# Side-chain substitutions in a nanobody designed against a YxeA family protein

The target is a YxeA family protein from Staphylococcaceae.

Target sequence: MGVIDQFNPFEKEENGYLKTKKPDGKVDLSRSTYTQKIYDKKGESRKITFTSEKPLKVDRYLMIKHKGAHVSGYIEVDVSDIPEKAFNEIEK

Starting nanobody, numbered sequentially along the chain: DVQLVESGGGVVQPGGSLRLSCVASGYPVSSAVMGWYRQAPGKEREKVAHITSKGSTYYADSAKGRFTISRDESKNTVYLQMNSLRPEDTAAYYCRAIRVRSNPSYWGQGTLVTVSS

This is the structural model for those sequences.
């Protein structure tokens, strides 16, 4: 198992979890923007901004793939796939 | 289509106990996150406890050490055992089910708990 040091150009991709809400804005006629907290498996949060190709259904759960503030992707997940500490923060 | 019916509320003196029940129909409680929430007059609804489909439990700080959530899969029922009740536990208590797939959420109509001398 290796540790990526400070001079490696690649940050590690991490997973964060959220429950969807109404979009914060639109990028254009179709794409929507979202700014909200995501929670990791330890229940620690970070604020993140991401764009969807269409408005997301509200009250759904997503796993966000990200490197720091940069979002590389997201997928919809079931409650059973969400780490317990993240779920507790999402549904506090 | 999940239906939830709570029972077991009532009036008790401080220090007393109550056991709330939530009978579910239309979906197994073992395949949902089952929770108890409460809402006191003039306050926002707050989580009290939940039990996950895998049986892990969570308690709000106000409930730890006094309340116990459990379930009986054979009766498709979830319980909240409330001990050492205080006046601030007075609230309407609601059962909630979150199905672990597709994740729709369902609420019961509530049962009233009053703790007073």
């Amino acid at each position: 198992m290796g540790v990526i040091d400070q001079f490696n150009p690649f940050e590690k991709e991490e997973n964060g979890y959220l429950k969807t809400k109404k979009p914060d804005g639109k990028v254009d006629l179709s794409r929507s923007t979202y700014t909200q907290k995501i929670y990791d498996k330890k229940g620690e949060s970070r604020k993140i901004t991401f764009t969807s190709e269409k408005p997301l259904k509200v009250d759904r759960y997503l796993m966000i793939k990200h490197k720091g503030a940069h979002v590389s992707g997201y997928i919809e997940v079931d409650v059973s796939d969400i780490p317990e500490k993240a779920f507790n923060e999402i549904e506090k | 289509d999940v239906q939830l019916v709570e029972s077991g509320g009532g009036v008790v003196q401080p220090g007393g106990s109550l056991r709330l029940s939530c009978v579910a129909s239309g979906y197994p409680v073992s395949s949902a996150v089952m929770g108890w929430y409460r809402q006191a007059p003039g306050k926002e609804r707050e989580k009290v406890a939940h039990i996950t489909s895998k049986g892990s439990t969570y308690y709000a700080d106000s409930a730890k050490g006094r309340f116990t959530i459990s379930r009986d899969e054979s009766k498709n029922t979830v319980y909240l055992q409330m001990n050492s009740l205080r006046p601030e536990d007075t609230a309407a208590y609601y059962c909630r089910a979150i199905r672990v797939r597709s994740n729709p959420s369902y609420w019961g109509q509530g049962t009233l708990v009053t703790v007073s001398s």

All structures and effects reported here were computed, not measured.

## 1. V33->Y, T52->N, I98->K

In the starting binder, V33 (CDR1) rested against target F87, T52 (CDR2) grazed target E84, and I98 (CDR3) lay against target F87 and E91. Predicted affinity for this variant was lower than for the starting design, which remained the current lead.

No reliable binding pose emerged. A bulky tyrosine and a charged lysine may have suited F87 poorly, though neither was tested alone.

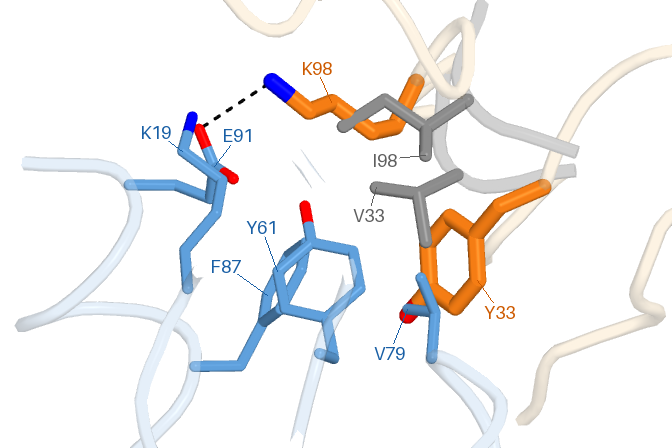
I98->K and V33->Y near target K19, Y61, V79, F87 and E91, with old side chains gray, new ones orange and target residues blue. Dashes in these pictures mark polar contacts in a single prediction; only those that persist from model to model count as bonds in the text.

## 2. R96->S, I98->V, R99->V

In CDR3, R96 formed a salt bridge with target E91 while sitting near the like-charged target K19. I98 contacted target F87 and E91, and R99 brushed target V79. The modelled complex was less tight than the current lead's, so the substitutions were dropped.

The variant's placement was uncertain. Shortening all three side chains may have removed too much contact at once.

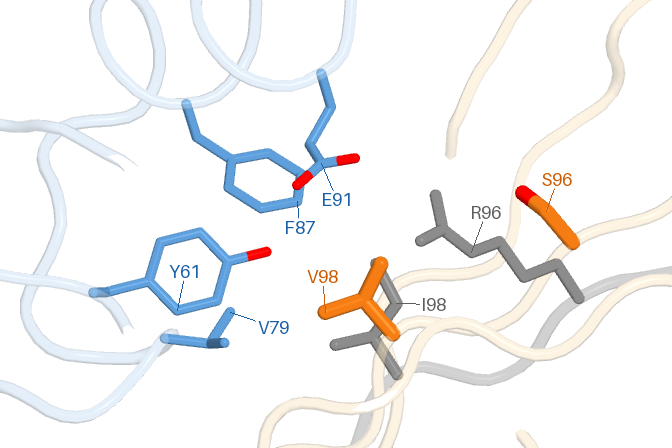
I98->V and R96->S, with target Y61, V79, F87 and E91.

## 3. T52->N, R101->K, P104->G

Binder T52 just reached target E84. In CDR3, R101 lay against target D78, and P104 had no consistent contact. This variant was predicted to bind more strongly, and it became the current lead.

N52 and K101 only grazed E84 and D78 respectively, and G104 made no lasting contact. The gains appeared elsewhere: framework K47 hydrogen-bonded to the backbone of target E91, and binder V100 settled against target S80. Replacing a rigid proline with glycine may have let CDR3 adjust, but the three effects could not be separated.

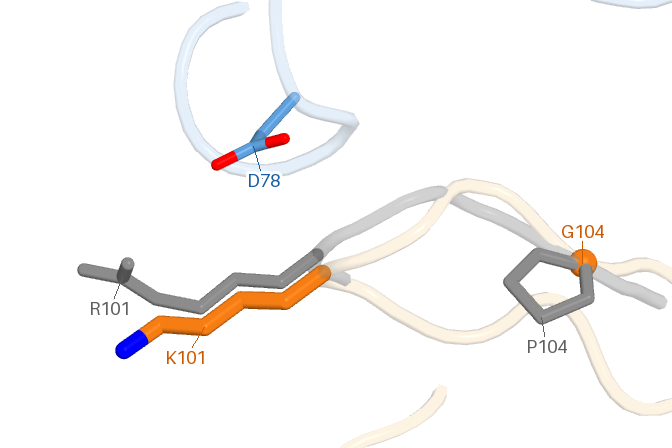
R101->K and P104->G, with target D78.

## 4. Y58->L, V100->H, S102->A

Y58 in CDR2 leaned on target N88. In CDR3, V100 shared a backbone hydrogen bond with target V79 and touched target S80, while S102 skimmed target D78. With these substitutions, the nanobody became a much weaker binder in the prediction, and none was kept.

The variant could not be placed with confidence. Histidine may have fitted badly where the two backbones met, or leucine may have been a poor replacement for the flat ring at 58.

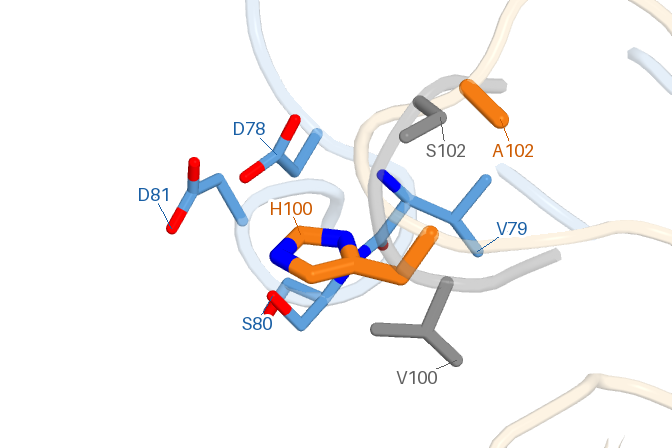
V100->H and S102->A, with the variant laid onto the earlier design's pose beside target D78, V79, S80 and D81.

## 5. V33->T, V100->I, N103->S

Binder V33 contacted target F87, and V100 held target V79 and S80. N103 in CDR3 lay against target Y61 and hydrogen-bonded to the backbone of target V77. Computed affinity was lower than the current lead's, and the lead stood.

T33 still met F87, but I100 now rested on target D78, as did binder K101, and S103 only brushed target V58, D59 and R60. CDR3 had apparently slipped, losing the backbone hydrogen bonds at 100 and 103, which plausibly explained the decline.

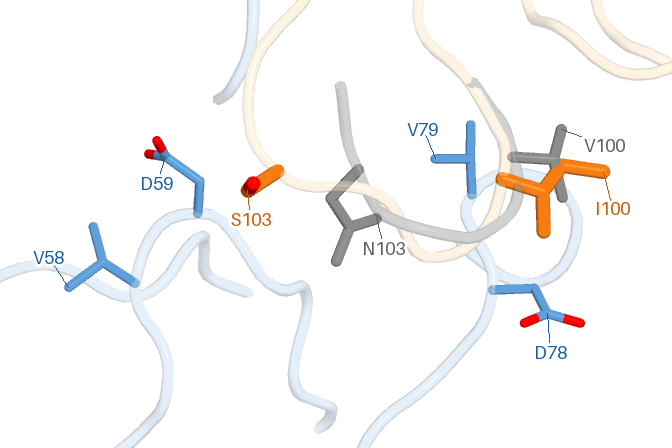
N103->S and V100->I, with the old binder laid onto the new pose beside target V58, D59, D78 and V79.

## 6. N52->I, R99->A

Both binder residues were marginal contacts, N52 with target E84 and R99 with target V79. The variant's complex was predicted to be looser than the current lead's, and it was set aside.

There was no dependable pose, and such light contacts explained little. Isoleucine may have been unwelcome beside a carboxylate, to which it cannot hydrogen-bond.

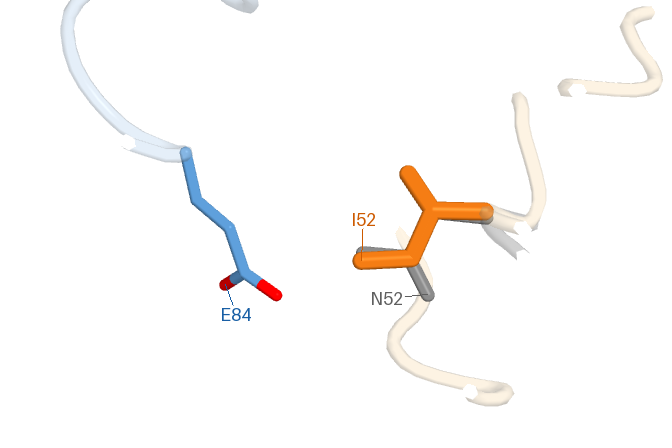
N52->I, with target E84.

## 7. I98->V, R99->F

In the current lead, I98 lay against target E91, and R99 only skimmed target V79. This variant was expected to bind far less strongly and was not carried forward.

Its position on the target was unresolved. Both variants with valine at 98 had now fared badly, perhaps because it was too short, although both had also changed binder residue 99.

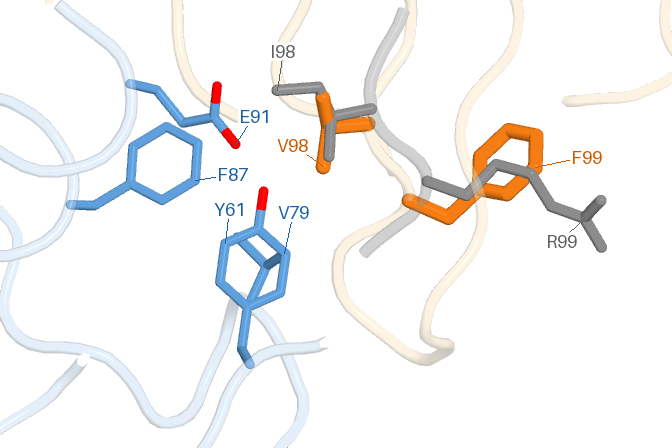
I98->V and R99->F, with target Y61, V79, F87 and E91.

## 8. T57->P, I98->L

T57 in CDR2 made no regular contact, and binder I98 rested on target E91. Once these substitutions were introduced, the nanobody became a tighter predicted binder and took over as the current lead.

L98 nestled against target V79 and F87, a more natural setting for a hydrocarbon side chain. Binder V100 gained side-chain contact with V79 and backbone hydrogen bonds to target S80. Leucine branches farther from the backbone than isoleucine, which may have improved the fit. P57 stayed off the target but could have helped by stiffening CDR2.

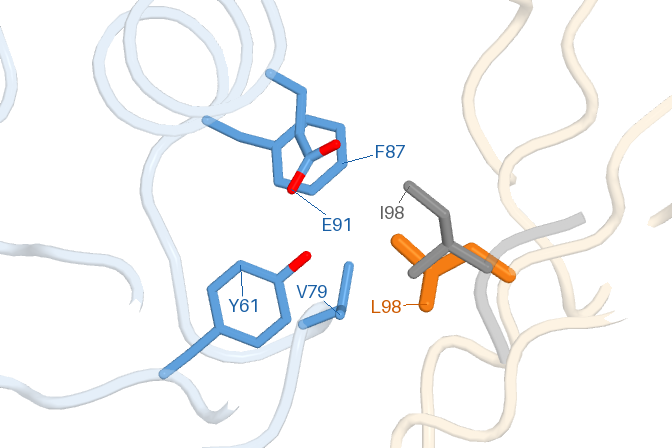
I98->L, with target Y61, V79, F87 and E91.

## 9. K54->N, R96->K, R99->L

K54 in CDR2 had no persistent contact. Binder R96 paired with target E91 near target K19, and R99 grazed target V79. Predicted affinity rose above the current lead's, and all three substitutions were adopted.

N54 hydrogen-bonded to target E84, while binder N52 now pressed against E84 and hydrogen-bonded to target N88. K96 stayed near K19 without the salt bridge, L99 had no stable contact, and binder S102 lost a backbone hydrogen bond to target D78. The richer polar network around CDR2 probably outweighed those losses.

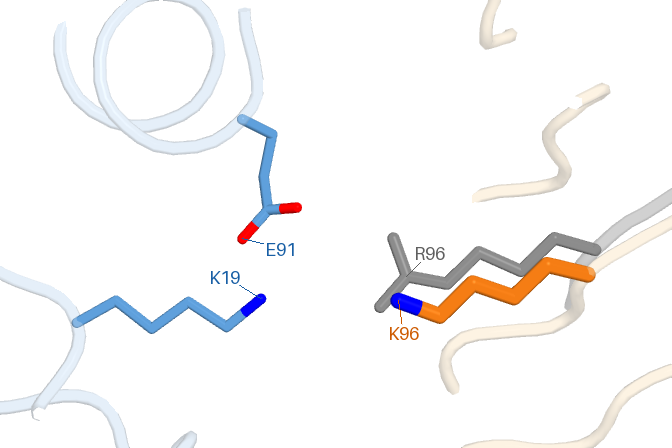
R96->K, with target K19 and E91.

## 10. S56->T, K101->R

S56 in CDR2 hydrogen-bonded to target E84, and binder K101 lay against target S80. The modelled complex was much less tight than the current lead's, so both substitutions were discarded.

No convincing pose was found. Arginine had been accommodated at 101 in the starting design, which cast some suspicion on threonine: its extra methyl may have crowded the network around E84.

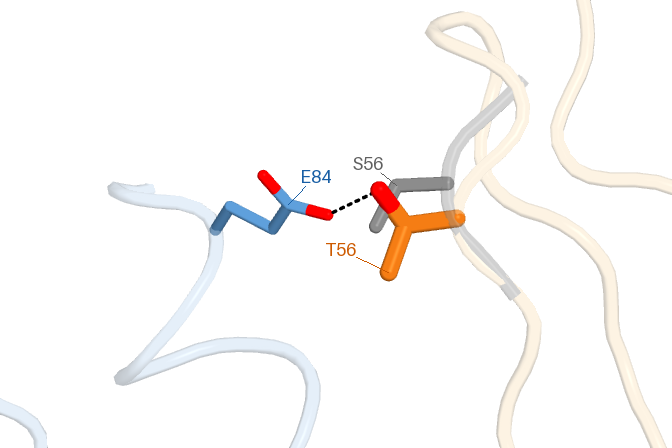
S56->T, with target E84.

## 11. N54->Q, K101->R, N103->Y

Binder N54 hydrogen-bonded to target E84, and K101 touched target S80. N103 lay against target D78 and hydrogen-bonded to the backbone of target V77 and V79. The variant was predicted to bind less strongly, leaving the current lead in place.

Q54 lost its hold on E84, Y103 rested on target R60, and R101 made a backbone hydrogen bond to D78. Binder H50 let go of target N88, and binder N52 no longer pressed on E84. Binder K96 and L98 gained a salt bridge and a side-chain contact, respectively, with target E91, but these apparently could not replace the lost hydrogen bonds.

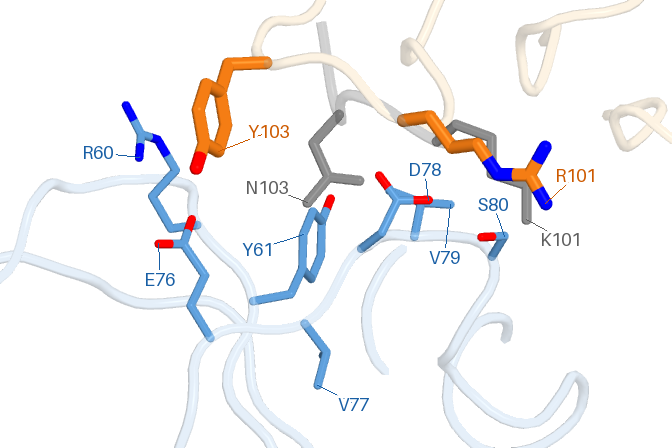
N103->Y and K101->R, with target R60, Y61 and E76 through S80.

## 12. Y58->S, N103->S

Binder Y58 lay across target N88 and K92, while N103 held the backbone of target V77 and V79 and touched target D78. These substitutions made the nanobody a far weaker binder by prediction, and they were not retained.

The pose became uncertain. Serine was probably too small to replace either the ring's broad surface or the amide's paired hydrogen bonds.

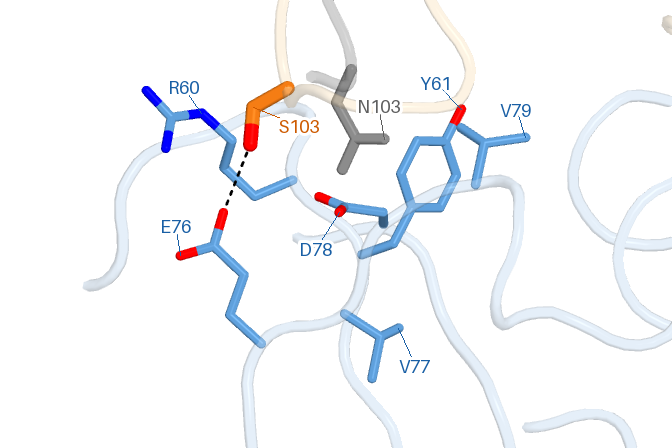
N103->S, with target R60, Y61 and E76 through V79.

## 13. N52->D, N103->E

Binder N52 contacted target E84 and hydrogen-bonded to target N88, and N103 gripped the target backbone beside D78. Computed affinity was far below that of the current lead, which was kept.

No trustworthy pose resulted. Each substitution put a negative charge where it would face an acidic target residue and removed an amide hydrogen-bond donor, so either could have been damaging.

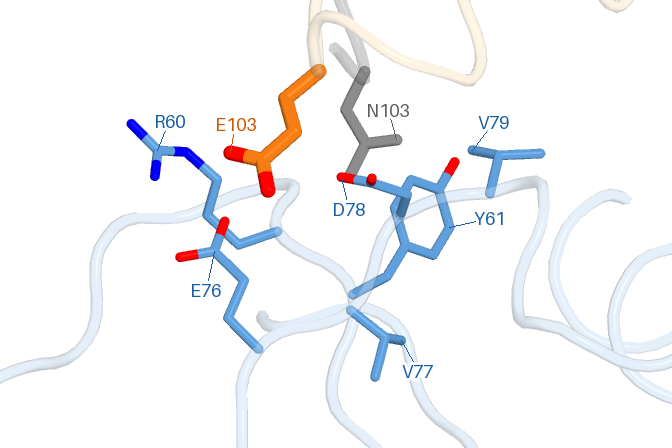
N103->E, with the variant laid onto the earlier design's pose beside target R60, Y61 and E76 through V79.

## 14. N54->T, Y58->F

In CDR2, N54 hydrogen-bonded to target E84, and Y58 covered target N88 and K92. The variant's complex was predicted to be tighter than the current lead's, and it became the new lead.

T54 kept the hydrogen bond, and F58 kept both ring contacts. A short polar group at 54 and a ring without a hydroxyl at 58 seemed sufficient, but the unchanged contacts did not explain the gain.

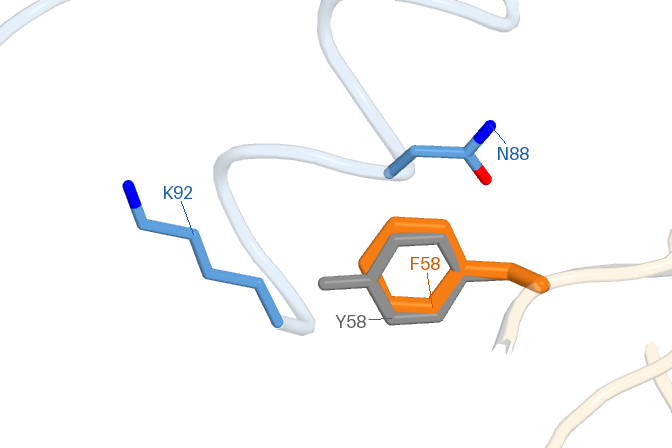
Y58->F, with target N88 and K92.

## 15. S56->A, L98->S, N103->G

Binder S56 hydrogen-bonded to target E84, L98 sat against target V79 and F87, and N103 bonded to the backbone of target V77 and V79. This variant was expected to bind much less strongly, and the current lead was unchanged.

It had no well-defined pose. Removing a hydroxyl, a hydrophobic contact and an amide probably weakened three parts of the interface together.

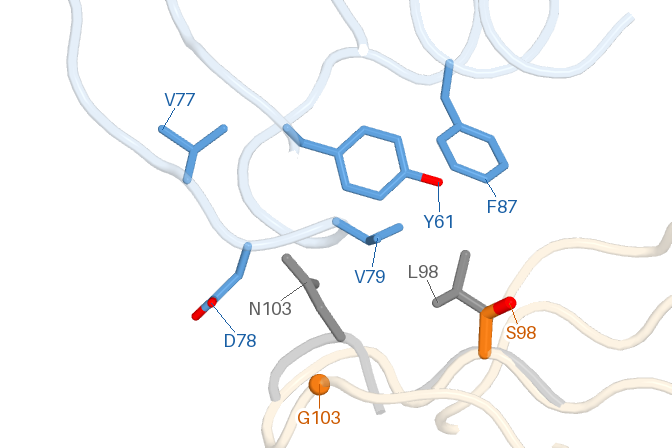
N103->G and L98->S, with the variant laid onto the earlier design's pose beside target Y61, V77, D78, V79 and F87.

## 16. V33->I, N103->G

Binder V33 rested on target F87, and N103 held the target backbone at V77 and V79. With both replaced, the nanobody became a much weaker predicted binder, and the variant was dropped.

Its placement was unreliable. Glycine has no side chain to make those hydrogen bonds, and every variant that replaced N103 had lost ground. Crowding from isoleucine at 33 could also have contributed.

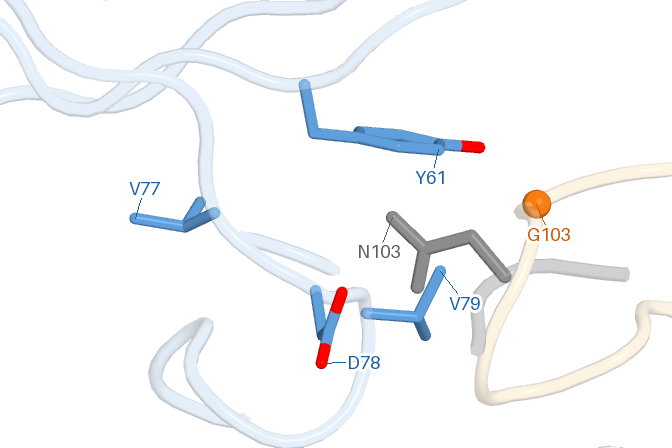
N103->G, with target Y61, V77, D78 and V79.

## 17. F58->Y, K101->G

Binder F58 covered target N88 and K92, while K101 lightly touched target D78 and S80. Predicted affinity fell far below the current lead's, so neither substitution was kept.

No clear pose emerged. Tyrosine had served at 58 in earlier leads, making glycine the likelier cause. It may have loosened CDR3 or removed a useful positive charge near D78.

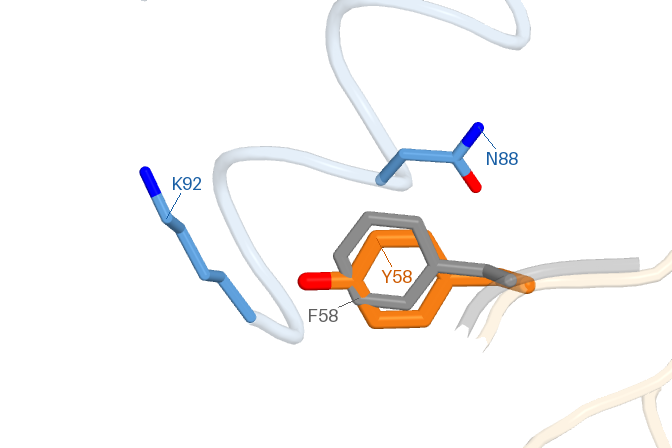
F58->Y, with target N88 and K92.

## The best design and what the target wants

Variant 14 was the best overall, with a confidently modelled interface and far stronger predicted binding than the start. It carried T52->N, K54->T, T57->P, Y58->F, R96->K, I98->L, R99->L, R101->K and P104->G.

Final nanobody: DVQLVESGGGVVQPGGSLRLSCVASGYPVSSAVMGWYRQAPGKEREKVAHINSTGSPFYADSAKGRFTISRDESKNTVYLQMNSLRPEDTAAYYCKALLVKSNGSYWGQGTLVTVSS

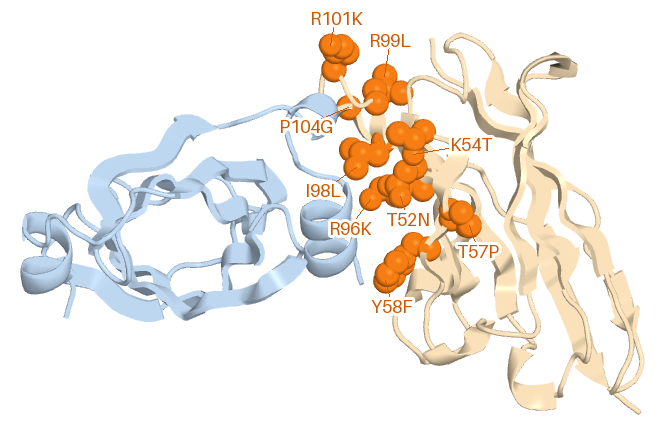
The whole final complex, with the target pale blue, the binder pale orange and side chains that differ from the start as orange spheres.

Every variant combined substitutions, so single-position preferences remain inferences. The predictions favored a hydrophobic core around target V79 and F87, supplied by binder V33 and L98, with H50 also against F87. Along the target's helical surface, they favored short, neutral polar side chains: binder T54 and S56 hydrogen-bonding to E84, and H50 and N52 to N88. An aromatic ring at binder 58 covered target N88 and K92, while framework K47 reached the backbone of target E91. The salt bridge from binder 96 appeared dispensable.

In CDR3, the predictions favored V100 pairing its backbone with target V79 and S80, and asparagine at 103 bonding to the backbone of target V77 and V79. They disfavored variants that placed acids near target D78 or E84, put a short or polar residue at binder 98, removed the ring at 58, put glycine at 101, or replaced V33, S56, V100 or N103.